The target is a Sushi domain-containing protein from Boreoeutheria.

Target sequence: MLLLLLAPLFLRPPGAGGAQTPNATSEGCQIIHPPWEGGIRYRGLTRDQVKAINFLPVDYEIEYVCRGEREVVGPKVRKCLANGSWTDMDTPSRCVRICSKSYLTLENGKVFLTGGDLPALDGARVDFRCDPDFHLVGSSRTICSQGQWSTPKPHCQGTLPSETQASALPGLLRHGQ

Starting binder: MKKVKYNGIDIEVDENDYYYIFGLNILLIPVKLSDGKEEKIEFDLNDPEQKKQAEELLKKIKEAPQ

Co-folded model of the target and the binder:
């Protein structure tokens, strides 16, 4: 009965032999330090409770989260095992900077993930292709490394000048794009 | 589970369904609005006013009837 485990977690009276409260001994898992530029999400606990708890019960799950422009690499979720270890601890979980997602769209064209498992993550390779009647200006391929794309974002240039292109002629001072 | 008013809006909350993000110092409280839409109320506990608001909401949820 999964609900039977809720009451002993932190509501047991401290009474008897201090070492057993909230203790079931060392049969839980210790609080894990959050990754650089990230955090660990604890369900059903307040800040003060997290600071006070020495261990969490078997089957408790935690989730990694990252600050802003970063994503988790490695296991995102860990579960507390009966032996006092978290799952998959042989693989670290860390927050890594992602490359600008503005490269994942291309006006008058399309962007394709051609390498890596997820776009904008380290090692991702994307290719750029223009729609019909446009030709690519710039590099047709870029690779994400350490939060930066290896080449500048290209653009698709049409065969006819647009109002914006015409307004960008030398010496012209106009607010259009 | 529990029905609570927050900032003039009726919300439904599970007293045990909230999250603390260790490292970022954020409290998240999932809520259900009257139209059934699910939202999360986020408190940055590094901000004293948001910390106060979070403590007030958690107290209100704890004291609310089932």
């Amino acid at each position: 009965m999964l609900l039977l485990l809720l009451a002993p977690l932190f509501l047991r009276p401290p009474g008897a032999g201090g070492a057993q409260t909230p203790n079931a001994t060392s049969e839980g898992c210790q609080i894990i330090h959050p990754p650089w530029e990230g955090g660990i999400r604890y369900r059903g606990l307040t800040r003060d409770q997290v600071k006070a708890i020495n261990f969490l019960p078997v089957d408790y799950e935690i989730e990694y989260v990252c600050r802003g422009e970063r994503e988790v690499v490695g296991p995102k979720v860990r579960k507390c095992l009966a032996n006092g270890s978290w799952t998959d601890m042989d693989t670290p979980s860390r927050c890594v900077r992602i490359c600008s997602k503005s490269y994942l769209t291309l006006e008058n064209g399309k962007v394709f993930l051609t390498g890596g498992d997820l776009p904008a993550l380290d090692g991702a390779r994307v290719d750029f292709r223009c729609d019909p009647d446009f030709h690519l200006v710039g590099s047709s391929r870029t690779i994400c490394s350490q939060g930066q794309w290896s080449t500048p974002k290209p653009h698709c240039q049409g065969t006819l000048p647009s109002e914006t292109q015409a307004s960008a002629l030398p010496g012209l001072l106009r607010h259009g794009q | 589970m529990k029905k609570v008013k927050y900032n003039g809006i009726d919300i439904e909350v599970d007293e045990n369904d909230y999250y603390y993000i260790f490292g970022l110092n954020i409290l998240l409280i999932p809520v259900k609005l009257s139209d059934g839409k699910e939202e999360k109320i986020e408190f940055d506990l590094n901000d004293p006013e948001q910390k106060k608001q979070a403590e007030e909401l958690l107290k209100k949820i704890k004291e609310a009837p089932q």

None of these binders has been made or tested, so every structure and binding effect is a prediction.

## Trial 1: Y20E

Could Y20E cost the starting binder, our first reference, some of its grip on the target? Yes, the predicted grip loosens. Binder Y20, in the third strand, makes a backbone hydrogen bond with target Y42 and rests against target T46, R47 and V50. With glutamate, the binder cannot be placed reliably, which suggests that a negative charge near R47 is no substitute for the ring. The reference stays.

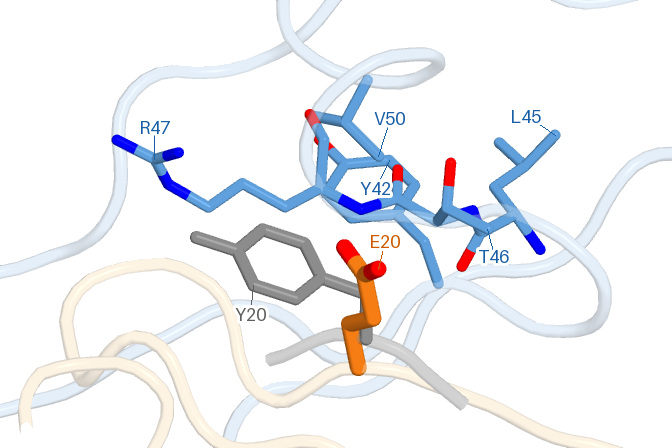
Y20E laid onto the earlier design's pose, with the old side chain gray, the new one orange, and target Y42, L45, T46, R47 and V50 blue. Here and below, any dashes link polar atoms that lie close in one sampled model; the text counts only contacts that most of the models share.

## Trial 2: D14E

Judge the D14E variant: does binding to the target drop? No, it is predicted to climb, and this variant becomes the reference. The substitution lengthens an acidic side chain in a binder loop, but neither residue touches the target steadily. Elsewhere, binder Y18 loses a hydrogen bond to the backbone of target G44. The contacts do not explain the gain.

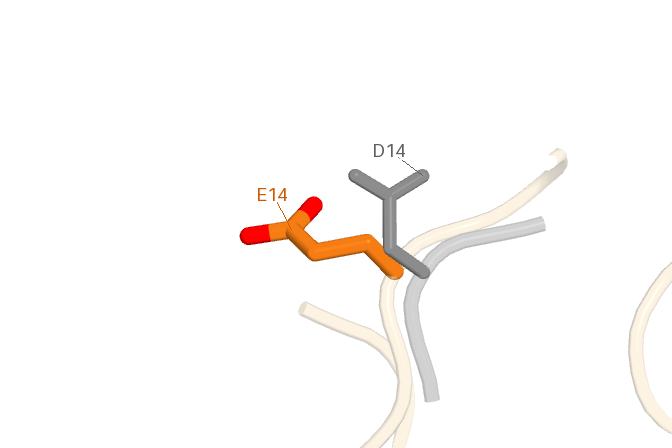
D14E, with no target residue near enough to be drawn.

## Trial 3: D17Q

Should we expect D17Q to leave binding intact, or change it? Expect a change for the worse, so the aspartate stays. Binder D17, in a loop, forms a salt bridge with target R43 in the starting design, though it has no steady contact in the reference. Glutamine gains a hydrogen bond to R43, but that may not repay the loss of a negative charge near an arginine.

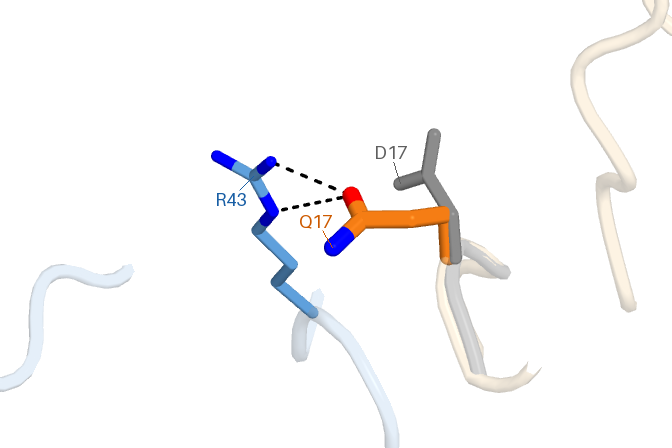
D17Q beside target R43, with the old binder laid onto the new pose.

## Trial 4: D17P

Could D17P weaken the binder's hold? Yes, the modelled hold weakens greatly, and the reference is unchanged. Although binder D17 has no lasting contact to lose, the proline variant finds no convincing position on the target. Proline removes the charge and also restricts the backbone, so it may distort the loop leading into the third strand.

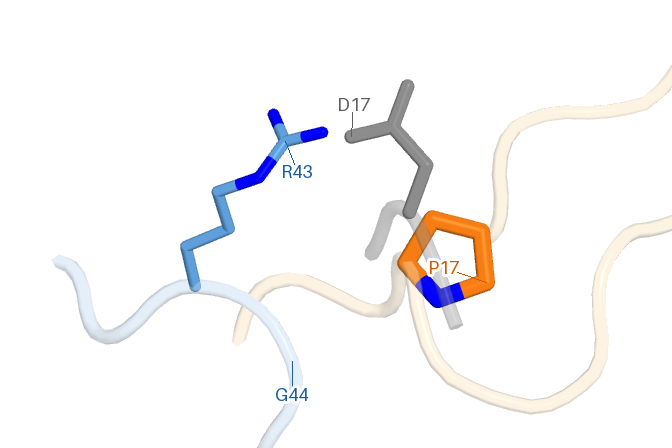
D17P near target R43 and G44.

## Trial 5: I21V

Consider the I21V variant: does binding fall? No, predicted binding holds about steady, and the reference keeps isoleucine. Binder I21, in the third strand, lies against target G39, R41 and V65, whereas valine, one carbon smaller, reaches only G39. The extra reach apparently matters little, perhaps because both branched side chains suit a strand.

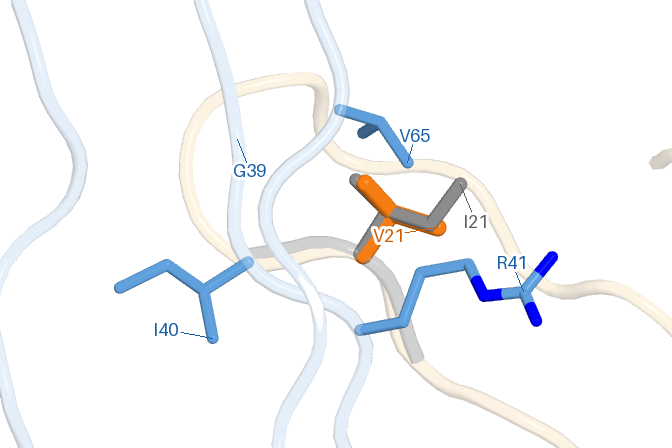
I21V with target G39, I40, R41 and V65.

## Trial 6: Y20I

Will Y20I leave binding intact, or change it? The prediction is a large change for the worse, so tyrosine stays. Binder Y20 spreads across target T46, R47 and V50, while the isoleucine variant has no dependable bound arrangement. Being hydrophobic and comfortable in a strand seems insufficient here; the broad ring or its hydroxyl probably matters.

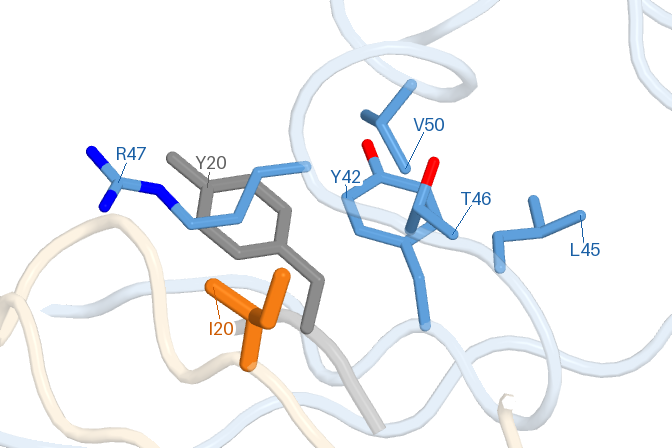
Y20I among target Y42, L45, T46, R47 and V50.

## Trial 7: F22Q

Might F22Q cost the binder some grip? No, the computed grip tightens, and the reference now carries D14E + F22Q. Binder F22, in the third strand, touches target I31, H33, P34, Y42 and V50. Glutamine keeps only P34 and Y42 among these, preserves the backbone hydrogen bond with target I40, and adds a hydrogen bond to Y42. A well-placed polar group seems to be worth more here than wider nonpolar contact.

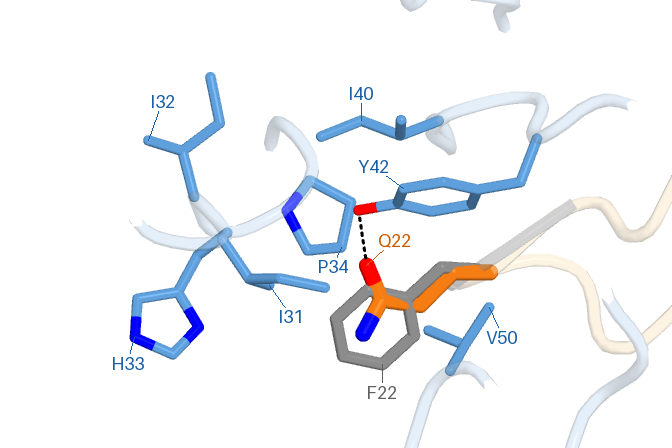
F22Q with target I31, I32, H33, P34, I40, Y42 and V50.

## Trial 8: L24V

Judge L24V: does binding to the target drop? Yes, it drops in the prediction, and leucine is retained. From its loop, binder L24 reaches target G38 and R67; valine makes no steady contact, probably because it is too short. Elsewhere, binder Y20 gains contact with target Y42, and binder K40 no longer sits near target R41. However, binder Q22 loses its hydrogen bond to Y42, and binder E55 comes near the similarly charged target D48, both of which may add to the cost.

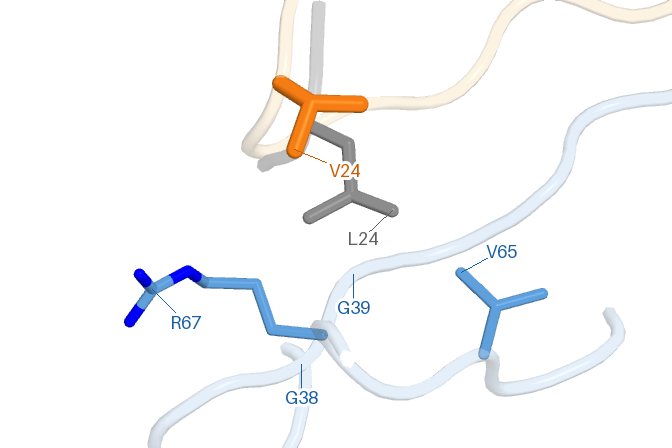
L24V near target G38, G39, V65 and R67.

## Trial 9: Y20E with D14E + F22Q

Should we expect Y20E to leave the current reference's binding intact, or change it? Expect it to become much worse, so the reference stands. Binder Y20 still pairs with the backbone of target Y42 and covers target T46, R47 and V50, and glutamate again leaves the binder's placement uncertain. The two substitutions carried forward do not appear to make the tyrosine dispensable.

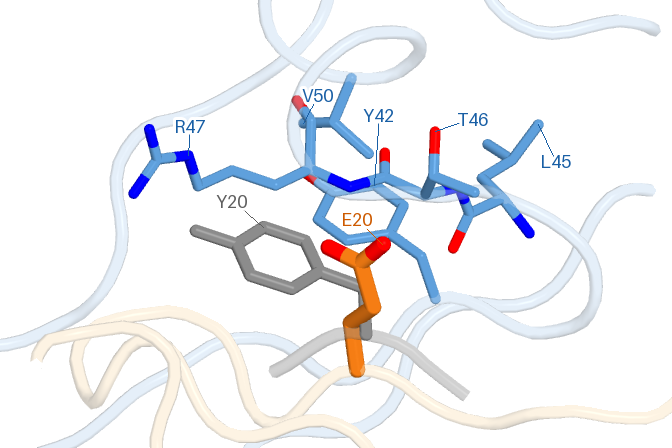
Y20E laid onto the earlier design's pose, beside target Y42, L45, T46, R47 and V50.

## Trial 10: Y19F

Could Y19F loosen the binder's hold on the target? Yes, the predicted hold loosens, and tyrosine remains. At this third-strand position, either ring lies against target R41 and R43, although binder Q22 loses contact with target P34 in the variant. Only the hydroxyl is removed. Binder Y19 hydrogen-bonds to R43 in the starting design, hinting at a polar role, but that bond is absent from the reference, so the explanation is tentative.

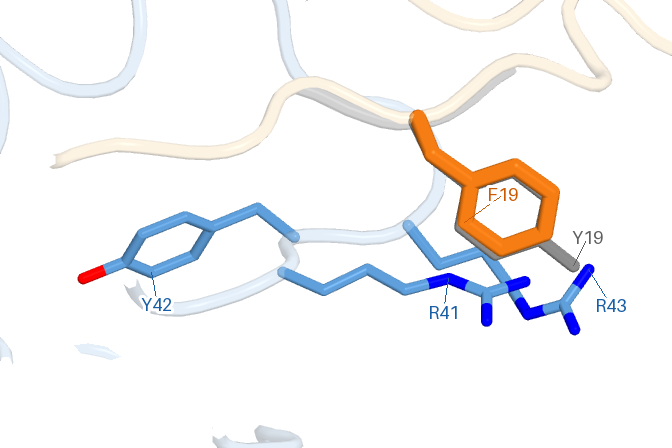
Y19F alongside target R41, Y42 and R43.

## Trial 11: Y20H

Take the Y20H variant: does binding decline? Yes, computed binding declines sharply, and the substitution is set aside. The contacts of binder Y20 with target Y42, T46, R47 and V50 give way to a complex with no trustworthy arrangement. Histidine is aromatic, but smaller and more polar, and it plausibly cannot cover the same surface.

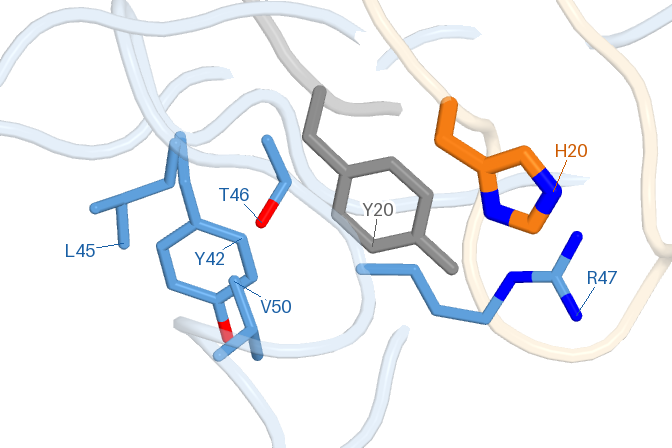
Y20H with target Y42, L45, T46, R47 and V50.

## Trial 12: I21W

Does I21W preserve binding, or alter it? It alters predicted binding greatly for the worse, so isoleucine stays. In this reference, binder I21 leans on target R41; with tryptophan, no reliable complex emerges. Since the smaller valine is tolerated, the likely trouble is bulk, which could keep the third strand from lying close to the target.

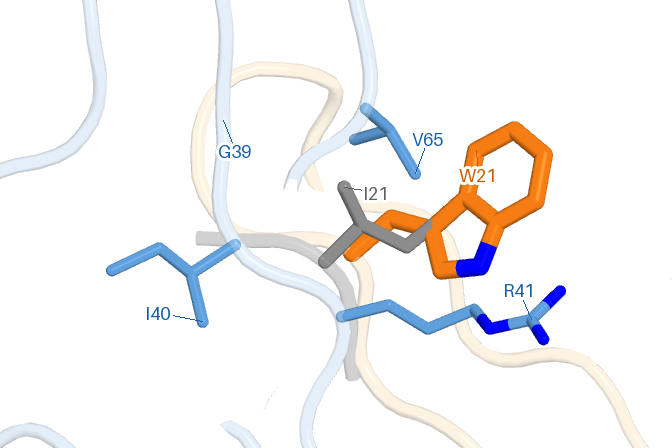
I21W beside target G39, I40, R41 and V65.

## Trial 13: N25K

Could N25K cost the binder some of its grip? Yes, the modelled grip is far looser, and the reference keeps asparagine. Binder N25, in the fourth strand, only grazes target R47, yet the lysine variant cannot be positioned with confidence. A longer, positively charged side chain may repel that arginine, which binder Y20 also rests against.

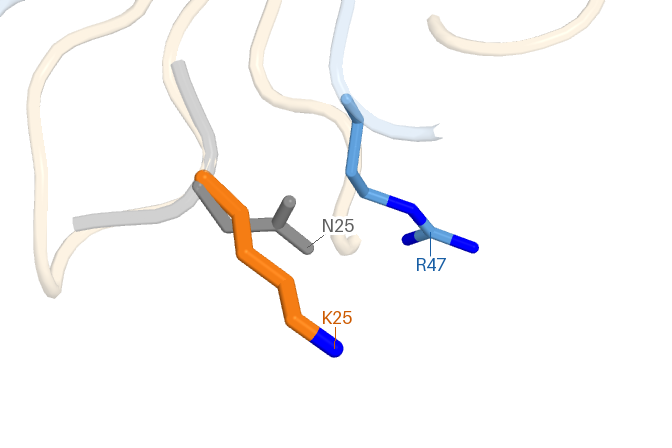
N25K laid onto the earlier design's pose, near target R47.

## Trial 14: Y18E

Weigh up Y18E: does binding to the target fall? Yes, it is predicted to fall steeply, leaving the reference as it is. Binder Y18, in the loop just before the third strand, hydrogen-bonds to the backbone of target G44 and nestles against target G44, L45 and T46. The glutamate variant has no well-defined placement, probably because a flexible, charged side chain cannot reproduce the ring's fit against this target loop.

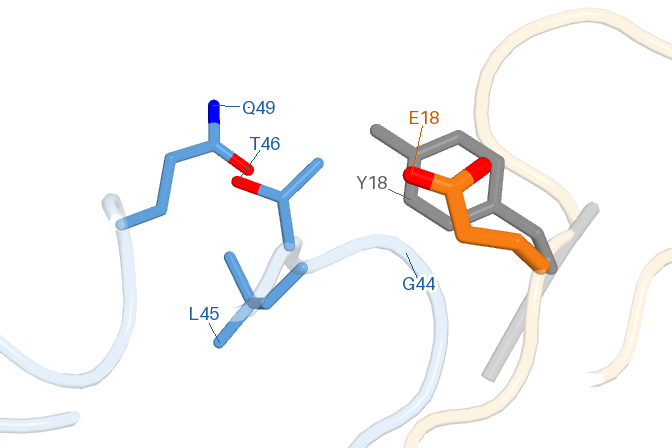
Y18E laid onto the earlier design's pose, with target G44, L45, T46 and Q49.

## Trial 15: L28E

Should we expect L28E to leave binding intact, or change it? Expect a change for the better, which makes this variant the reference. Binder L28, in the fourth strand, has no steady target contact, whereas glutamate forms a salt bridge with target R41. Binder K40 also ceases to sit close to that arginine. The gain plausibly comes from giving R41 an opposite charge in place of a like one.

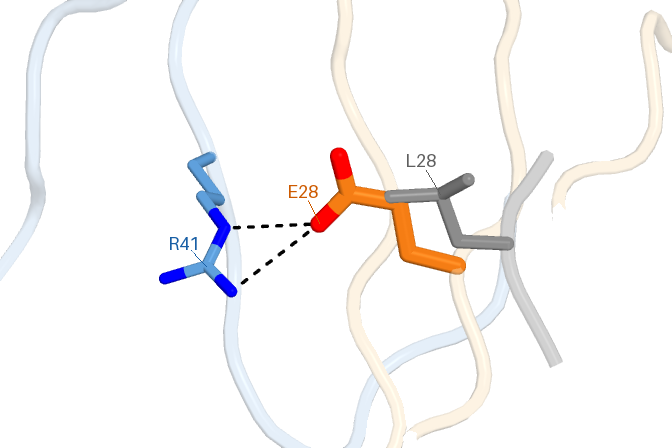
L28E beside target R41.

## The resulting design

The best design of the series carries D14E + F22Q + L28E. It is predicted to bind far better than the starting binder, and its interface is modelled with confidence.

Final binder: MKKVKYNGIDIEVEENDYYYIQGLNILEIPVKLSDGKEEKIEFDLNDPEQKKQAEELLKKIKEAPQ

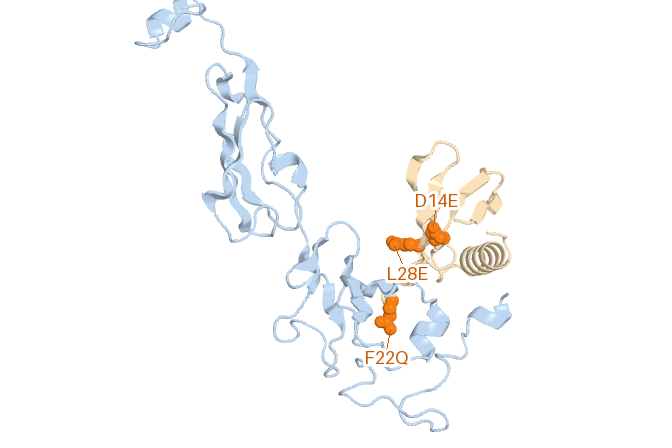
The whole final complex, with the target pale blue, the binder pale orange, and the side chains changed by D14E + F22Q + L28E as orange spheres.

So what does this target want from a binder? The predictions favor an interface carried by binder positions 18 to 22, with backbone hydrogen bonds to target G44, Y42 and I40. They favor tyrosine at binder positions 18, 19 and 20, a modest branched side chain such as isoleucine or valine at 21, and a glutamine at 22 that can hydrogen-bond to target Y42. At binder position 24, leucine supplies the reach to target G38 and R67.

Around that core, the predictions favor acidic binder residues facing the target's arginines: in the final design, D17 pairs with target R43 and E28 with target R41. Glutamate is also preferred at binder position 14, for no evident structural reason. The changes to avoid in the binder are replacing those three tyrosines, putting glutamine or proline at 17, crowding 21 with a large ring, shortening 24, and placing a positive charge at 25 beside target R47.